# Shaping a minibinder for a Microvirga Crp/Fnr regulator

The target is a Crp/Fnr family transcriptional regulator from Microvirga.

Target sequence: MAQVVNASHRSNRLLAALEPEDFAAIEPHLELVELTRGQILYDAGELISHAYFLHNAIISLVNIMEDGSTNEVVTYGREGVAGLLSALVTREAFGRYIVQVAGTASRIAFERLNEVRITCPSLQLLIMRYVEAFIAQMFQTLSCNALHPVEARCCRWILSMHDRVDGDTLPLTHEVLAEMLGVQRSTVSVVARTLQTAGLIQQGRGTITVTDRAGLEGAACECYGKIRRVYQRLLPCTYPQPPPK

Starting binder: DAVEEIDELIEEIEDEADKIKETGDIEDYWELVRLLVKLIDLLIKNKDPLKKFASNQPKIIEIFQAVFNSFS

Predicted complex (target, then binder):
């Protein structure tokens, strides 16, 4: 039982990268949890009590404006940890944390994480590297949303999801894409049809399948590559390349 | 005025980064992170200055990268 739980915790790539001593220090405080699609972990302004090291679940942090419009701030998957940055420095959520893809996570109370990171220097360094990569990602995403056309942003977002799931089929609806891109659903319908006609994706019932990854990378804005390179530089354990076909 | 507040915050970020280069202190690192988070929060809440910030984003990333290099 404990060995099975330990293997599940190491499904998160940051936890898997820990030296054995650091993992042993954090493991007693990790709790395996199930996350369901559409579950809201935190709304804007709420105190963050736990950090979530994701396995196969995917969480989006979204900004909701006063007029009800939304856009992506960042997406978390197996490479990262939801809630960590806010808990470390403000204790409050920037926006709504919503589960996009159901799965599991290793959850830890912030106070326990803080105690362990202070006493484990290599854990602290890993967290500092993650925080740097994550902040760079957030700034890049905000700039992208302000400057780049919706078609290119859609490609970037699909690629980021593809990096975080196993296989090529993503559980994405037009409603989710519209929310993340900050556009009307009708705009998403046009963009998705264009990408499908170009042979880059195939649409299904509530799904999008990546059919030409290289083509999708070529259609994405430069921000996809910039974010990926930051993570590869700071956290080489988190973004392994898929094997070539 | 959100634009003025963002400009003041960028100056604080630059000053904190310079302080870290002199001290190497981990607490100054977390203060820099706090300032960056505050900037992100302002940009999220104030849609109008976001486009102006986008032209300054490379500078902020370079500052943060330089700070990381001083710890490695």
């Amino acid at each position: 039982m404990a060995q099975v739980v330990n293997a599940s915790h190491r499904s998160n790539r940051l936890l898997a990268a820990l030296e054995p001593e650091d993992f042993a220090a954090i493991e007693p405080h990790l709790e395996l949890v199930e996350l369901t699609r559409g579950q809201i972990l935190y709304d804007a302004g709420e105190l963050i009590s736990h950090a979530y090291f994701l396995h196969n679940a995917i969480i989006s942090l979204v900004n909701i404006m006063e007029d009800g419009s939304t856009n992506e701030v960042v997406t978390y998957g197996r490479e990262g940890v939801a809630g960590l940055l806010s808990a470390l420095v403000t204790r409050e959520a920037f926006g709504r944390y919503i589960v996009q893809v159901a799965g599991t996570a290793s959850r830890i109370a912030f106070e326990r994480l803080n105690e362990v990171r202070i006493t484990c220097p290599s854990l602290q360094l890993l967290i500092m590297r993650y925080v740097e990569a994550f902040i760079a990602q957030m700034f890049q995403t905000l700039s992208c949303n302000a400057l780049h056309p919706v078609e290119a942003r859609c490609c970037r977002w699909i690629l980021s999801m593809h990096d975080r799931v196993d296989g090529d089929t993503l559980p994405l609806t037009h409603e989710v894409l519209a929310e993340m891109l900050g556009v009307q659903r009708s705009t998403v319908s046009v963009v998705a049809r264009t990408l499908q006609t170009a042979g880059l994706i195939q649409q299904g019932r509530g799904t999008i399948t990546v059919t030409d990854r290289a083509g999708l990378e070529g259609a994405a804005c430069e921000c996809y590559g910039k974010i990926r390179r930051v993570y590869q530089r700071l956290l080489p354990c988190t973004y392994p390349q898929p094997p070539p076909k | 005025d959100a634009v003025e507040e963002i400009d003041e915050l960028i100056e604080e970020i630059e000053d904190e980064a310079d302080k870290i280069k002199e001290t190497g202190d981990i607490e100054d690192y977390w203060e820099l992170v706090r300032l960056l988070v505050k900037l992100i929060d302002l940009l999220i809440k104030n849609k109008d200055p976001l486009k102006k910030f986008a032209s300054n984003q490379p500078k902020i990333i370079e500052i943060f990268q330089a700070v990381f290099n001083s710890f490695s």

Every structure here, and every gain, loss or tie in binding, is a computational estimate rather than a measurement.

## The binder's second helix

The first candidate puts asparagine in place of Val33 and valine in place of both Leu39 and Ile44. These mutations severely compromise predicted affinity. Val33 nestles against target Val89 and Val131, which asparagine only brushes, and the shorter residue 39 withdraws from target Phe139. Val44 keeps its target neighbours Asn63 and Val73 and adds Leu142. A polar amide in a greasy patch is a plausible culprit, though the mutations cannot be separated. The starting design remains the running best.

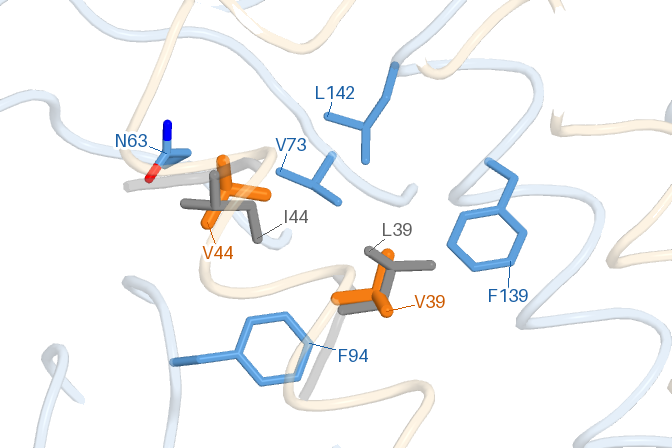
Valine in place of Ile44 and Leu39 near target Asn63, Val73 and Phe139, with old side chains gray, new ones orange and target residues blue. In every panel, a dashed line is a polar contact in that particular model; only those that persist from model to model count as bonds in the text.

With serine in place of Ile26 and leucine in place of both Val37 and Gln65, predicted binding comes out about equal to the running best. Ser26 lets go of target Met128, Leu37 trades target Val89 and Phe94 for Met138, and residue 65 shifts from target Arg233 to Glu132. Gains and losses may cancel, and nothing is kept.

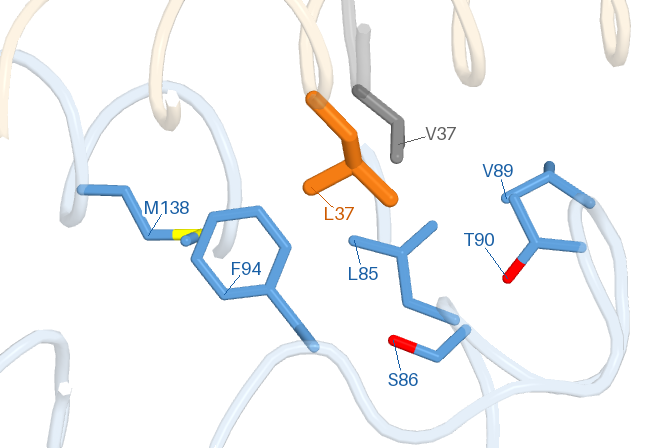
Leucine in place of Val37, near target Leu85, Val89, Phe94 and Met138.

With alanine in place of Ile44 and leucine in place of Ile61, the modelled interaction benefits. Ile44 presses against target Asn63 and Val73, whereas alanine only grazes that area. Leu61 retains target Ala136 and Phe139, and binder Lys51 gains target Ala146. The contacts offer no clear explanation, although less bulk at 44 might let the helix settle more comfortably. This becomes the running best.

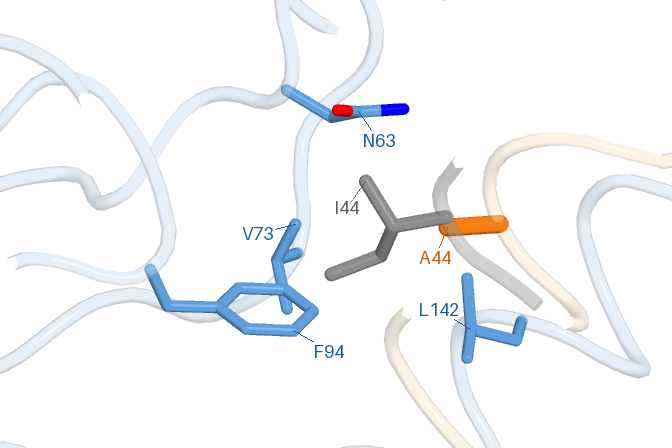
Alanine in place of Ile44, near target Asn63, Val73 and Leu142.

For binding to the target, combining asparagine in place of Val33, threonine in place of Ile40 and arginine in place of Leu43 is predicted to be highly detrimental. The candidate cannot be placed reliably, so its contacts are unknown. In the running best, Ile40 sits among target Phe94, Met138, Phe139 and Leu142, Val33 meets target valines, and Leu43 skims target Phe139. Making this face polar probably spoils its match to an oily surface, and the mutations are dropped.

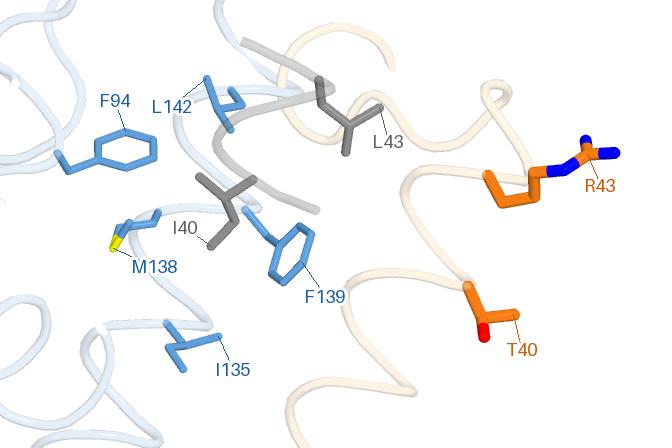
Threonine in place of Ile40 and arginine in place of Leu43, overlaid on the earlier design's pose near target Met138, Phe139 and Leu142.

## Around target Glu132

If histidine is introduced in place of both Asp41 and Gln65, with threonine in place of Phe68, the computed verdict is improvement. Gln65 has only a glancing contact with target Glu132, but His65 rests against it and forms a hydrogen bond. His41 stays beside target Phe94. Thr68 keeps target Met128 while giving up Leu125, Arg129 and Glu132. The new polar pairing may outweigh the lost aromatic surface, and all three mutations join the running best.

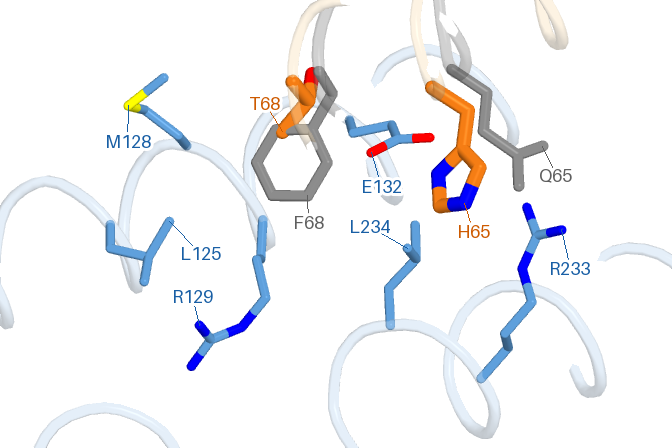
Threonine in place of Phe68 and histidine in place of Gln65, near target Met128, Glu132 and Arg233.

## The hydrophobic middle

If valine were put in place of both Leu36 and Phe53, with aspartate in place of Val37, binding would be expected to weaken. Val36 preserves its contacts, but Val53 hardly reaches target Phe139. Asp37 lies against target Leu85 and Val89, as valine does, now bringing a charge with no hydrogen bond to the target. Both shielding that charge from water and losing the ring could be costly. The running best stands.

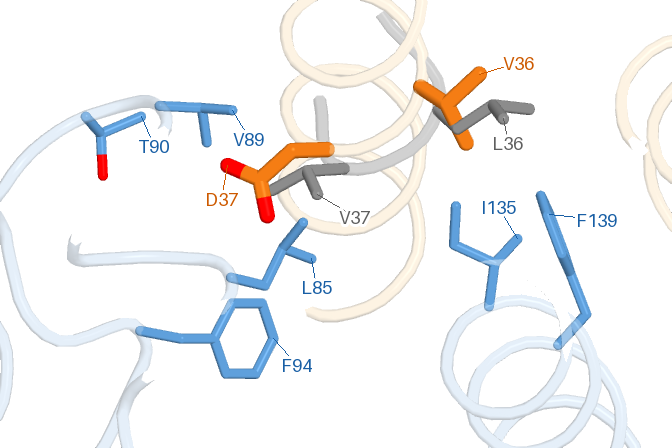
Aspartate in place of Val37 and valine in place of Leu36, near target Leu85, Val89, Ile135 and Phe139.

Valine in place of Ile40, leucine in place of Ala54 and histidine in place of Phe64 together leave predicted affinity about the same. Val40 loses target Ile135 but holds Met138, Phe139 and Leu142, while Leu54 makes fuller contact with target Leu147. His64 covers the same target residues as phenylalanine: Val131, Glu132 and Ile135. Largely preserved packing may explain the tie, and none is adopted.

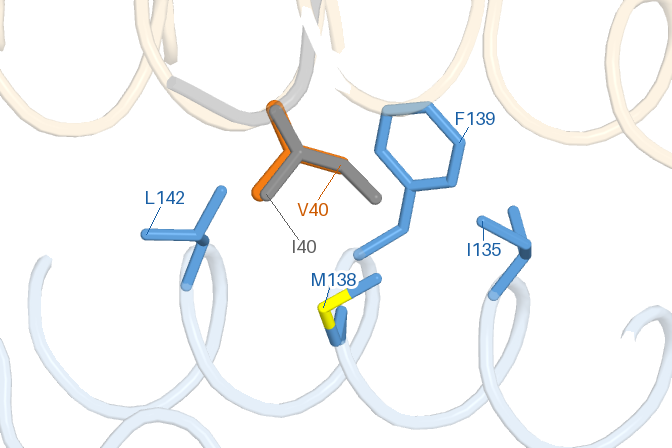
Valine in place of Ile40, near target Ile135, Met138, Phe139 and Leu142.

With phenylalanine in place of Leu39, glutamate in place of Ala44 and proline in place of Thr68, computed binding comes out far weaker than for the running best. Phe39 still meets target Phe139, and Glu44 gains a hydrogen bond to target Asn63. However, Pro68 loses target Met128, and binder Val37 parts from target Leu85 and Val89. Proline lacks the backbone hydrogen a helix uses, so distortion is possible, as is crowding at 44. The candidate is set aside.

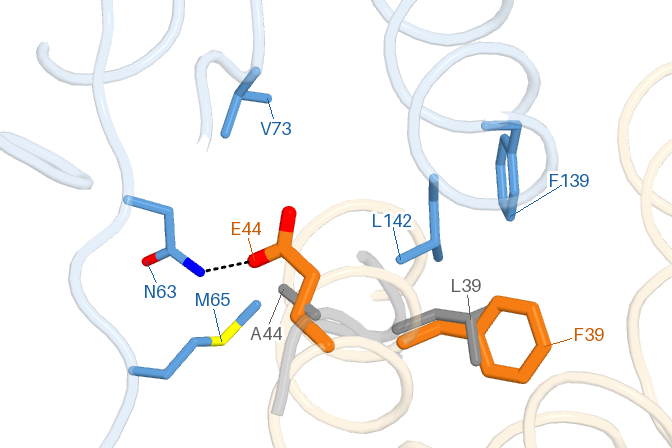
Glutamate in place of Ala44 and phenylalanine in place of Leu39, near target Asn63, Met65 and Phe139.

## The third helix around position 64

Serine in place of Leu50, asparagine in place of Lys52 and leucine in place of Phe64 are together roughly neutral for predicted binding. Ser50 surrenders most of leucine's contact with target Leu142 and Ala146, and residue 52 has no lasting partner in either form. Leu64 loses target Val131 but keeps Glu132 and Ile135. Binder Ile60 gains target Phe139, perhaps compensating. The running best is unchanged.

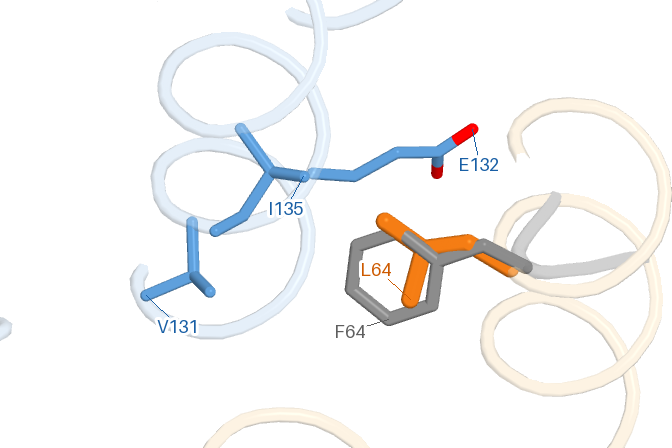
Leucine in place of Phe64, near target Val131, Glu132 and Ile135.

When lysine in place of Glu8 accompanies leucine in place of Phe64, the modelled interaction is essentially unaffected. Residue 8, on the binder's first helix, does not consistently engage the target with either charge, which probably makes the reversal harmless. Leu64 again gives up only target Val131. Neither mutation is kept.

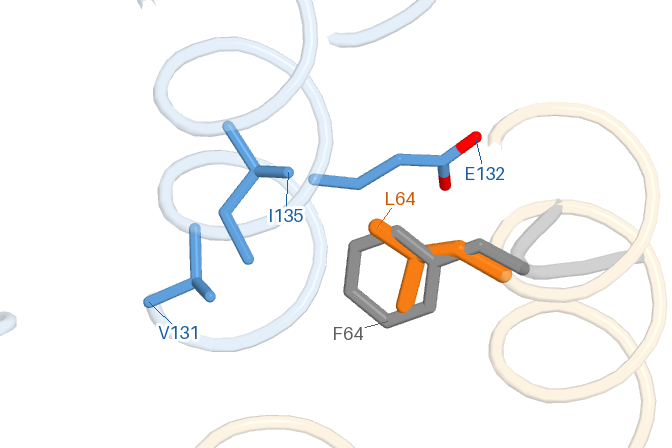
Target Val131, Glu132 and Ile135 beside leucine in place of binder Phe64.

If valine is introduced in place of Asn56, again with leucine in place of Phe64, the computed verdict is little change. Neither residue at 56 settles against the target, and Leu64 behaves as before. These repeated ties suggest that position 64 does not need an aromatic ring, although the running best retains phenylalanine.

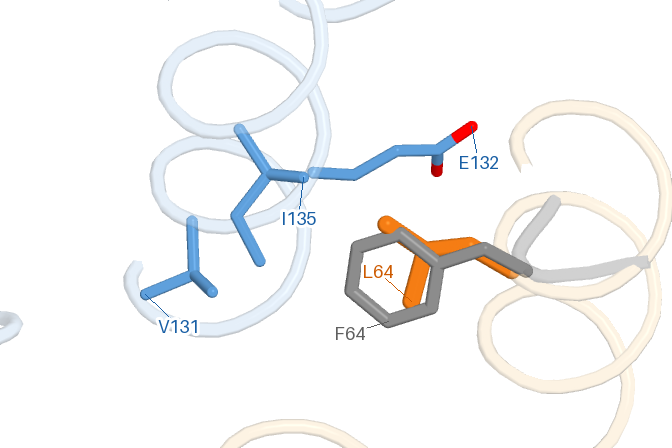
Leucine in place of binder Phe64, shown with target Val131, Glu132 and Ile135.

## Around target Ser86 and Asn63

If glutamate were put in place of Val37, valine in place of Leu43 and glutamine in place of Lys45, binding would be expected to improve. Glu37 leaves target Val89, keeps Leu85 and hydrogen bonds to Ser86. Being longer than the aspartate tried earlier, it may reach a polar partner that the shorter acid cannot. Val43 moves from target Phe139 to Leu142, and Gln45 hydrogen bonds to target Asn63, where lysine has no stable contact. The mutations share the credit and all enter the running best.

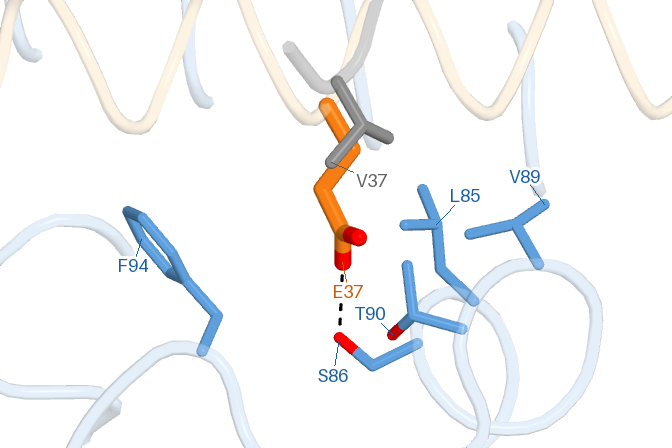
Glutamate in place of Val37, near target Leu85, Ser86 and Val89.

## Between target Glu132 and Arg233

Arginine in place of both Ile26 and His65, with isoleucine in place of Phe53, sharply reduces predicted affinity. In the running best, His65 hydrogen bonds to both Glu132 and Arg233 of the target. Arginine makes a salt bridge with the former but brings positive charge close to the latter, and repulsion may outweigh the attraction. Arg26 also loosens the contact with target Met128, while Ile53 retains target Phe139. Nothing carries forward.

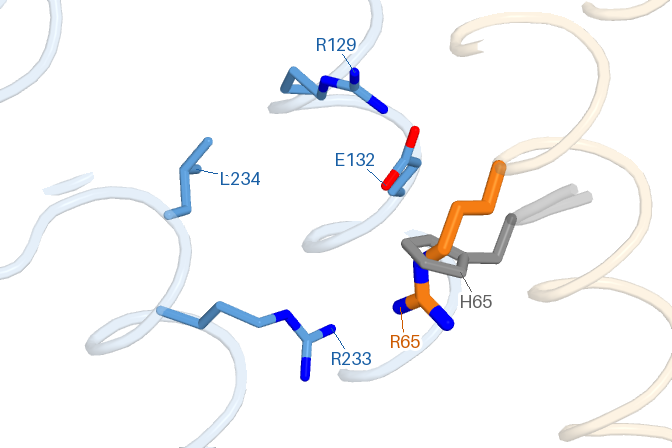
Arginine in place of His65, near target Arg129, Glu132 and Arg233.

With phenylalanine in place of Arg34 and lysine in place of His65, predicted binding comes out weaker than for the running best. Phe34 keeps target Val89 and adds Thr90. Lys65 loses histidine's hydrogen bonds and lies against the positively charged target Arg233. This echoes the arginine result and supports repulsion as a cause, though neither candidate isolates it. Both mutations are discarded.

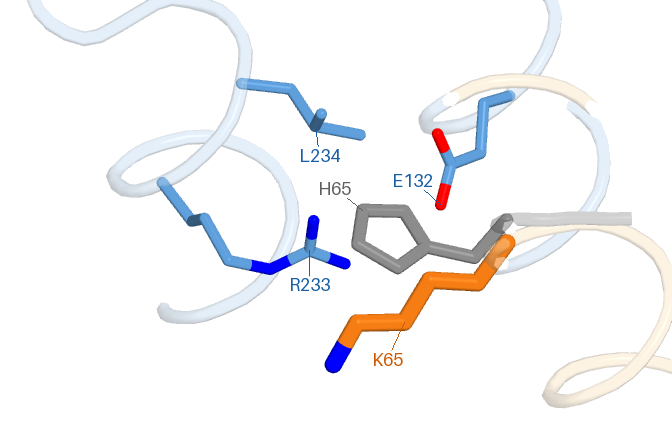
Lysine in place of His65, near target Glu132, Arg233 and Leu234.

## From target Phe139 to Leu147

With lysine in place of Gln45, leucine in place of Gln57 and valine in place of Leu61, the modelled interaction suffers greatly. Lys45 forfeits the hydrogen bond to target Asn63. Leu57 still touches target Phe139, but its hydrocarbon side chain cannot reproduce glutamine's bond to target Ser143. The shorter Val61 keeps target Ala136 and loses Phe139. These losses probably add up, and the running best stays.

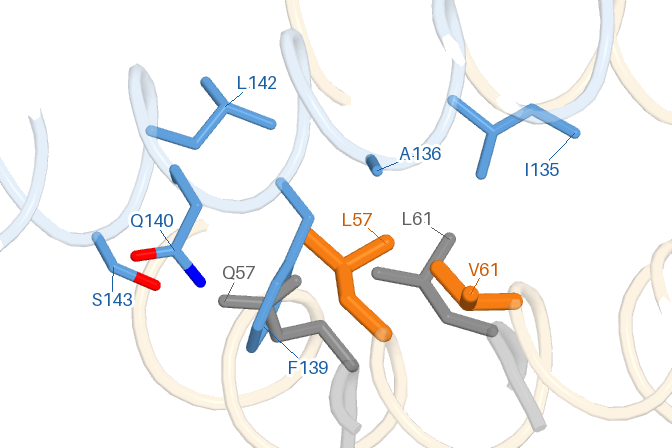
Leucine in place of Gln57 and valine in place of Leu61, near target Ala136, Phe139 and Ser143.

Serine in place of Arg34, with leucine in place of both Ala54 and Phe71, is about neutral for computed binding. Ser34 still meets target Val89, and Leu71 still meets target Met128. Leu54 sits more snugly than alanine against target Ser143 and Leu147, without a net gain for the candidate. These positions appear tolerant of size changes, and the mutations are not retained.

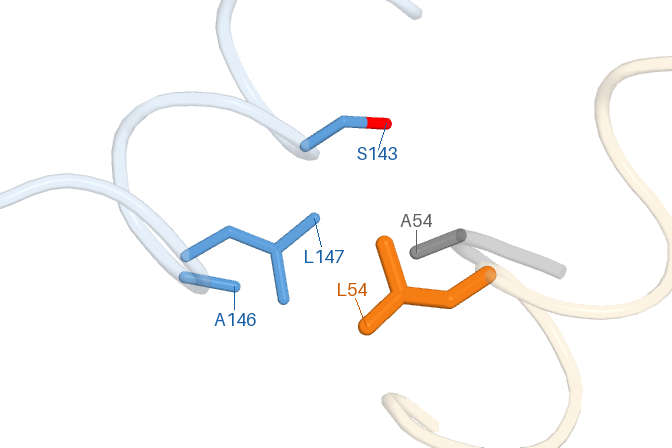
Leucine in place of Ala54, near target Ser143, Ala146 and Leu147.

## The whole interface

The best design overall carries Glu37, His41, Val43, Ala44, Gln45, Leu61, His65 and Thr68. It is predicted to bind far better than the start, with a confidently modelled interface.

Final binder: DAVEEIDELIEEIEDEADKIKETGDIEDYWELVRLLEKLIHLVAQNKDPLKKFASNQPKILEIFHAVTNSFS

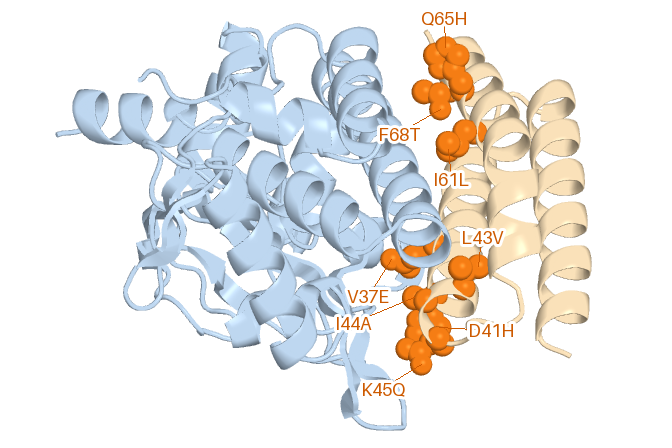
The final complex, with the target pale blue, the binder pale orange and side chains that differ from the start as orange spheres.

The predictions favor a hydrophobic centre built from the binder's second and third helices. Binder Val33 meets target Leu85, Val89 and Val131, while binder Ile40, Phe53, Ile60 and Leu61 gather around target Phe139. Binder Ile26, Tyr29, Trp30 and Phe71 cover target Met128. There is some latitude: position 64 accepts phenylalanine, leucine or histidine, and 34, 54 and 71 also appear forgiving.

Around that centre, the predictions favor a small residue at 44 and polar side chains that reach specific partners: Glu37 to target Ser86, Gln45 to target Asn63, Gln57 to target Ser143, and His65 to target Glu132 and Arg233.

Because the mutations come in groups, the cautions are inferences. The predictions argue against polar residues at binder positions 33 and 40, a short acid at 37, trimming 53 or 61 to valine, proline at 68, and lysine or arginine at 65 beside the target's Arg233.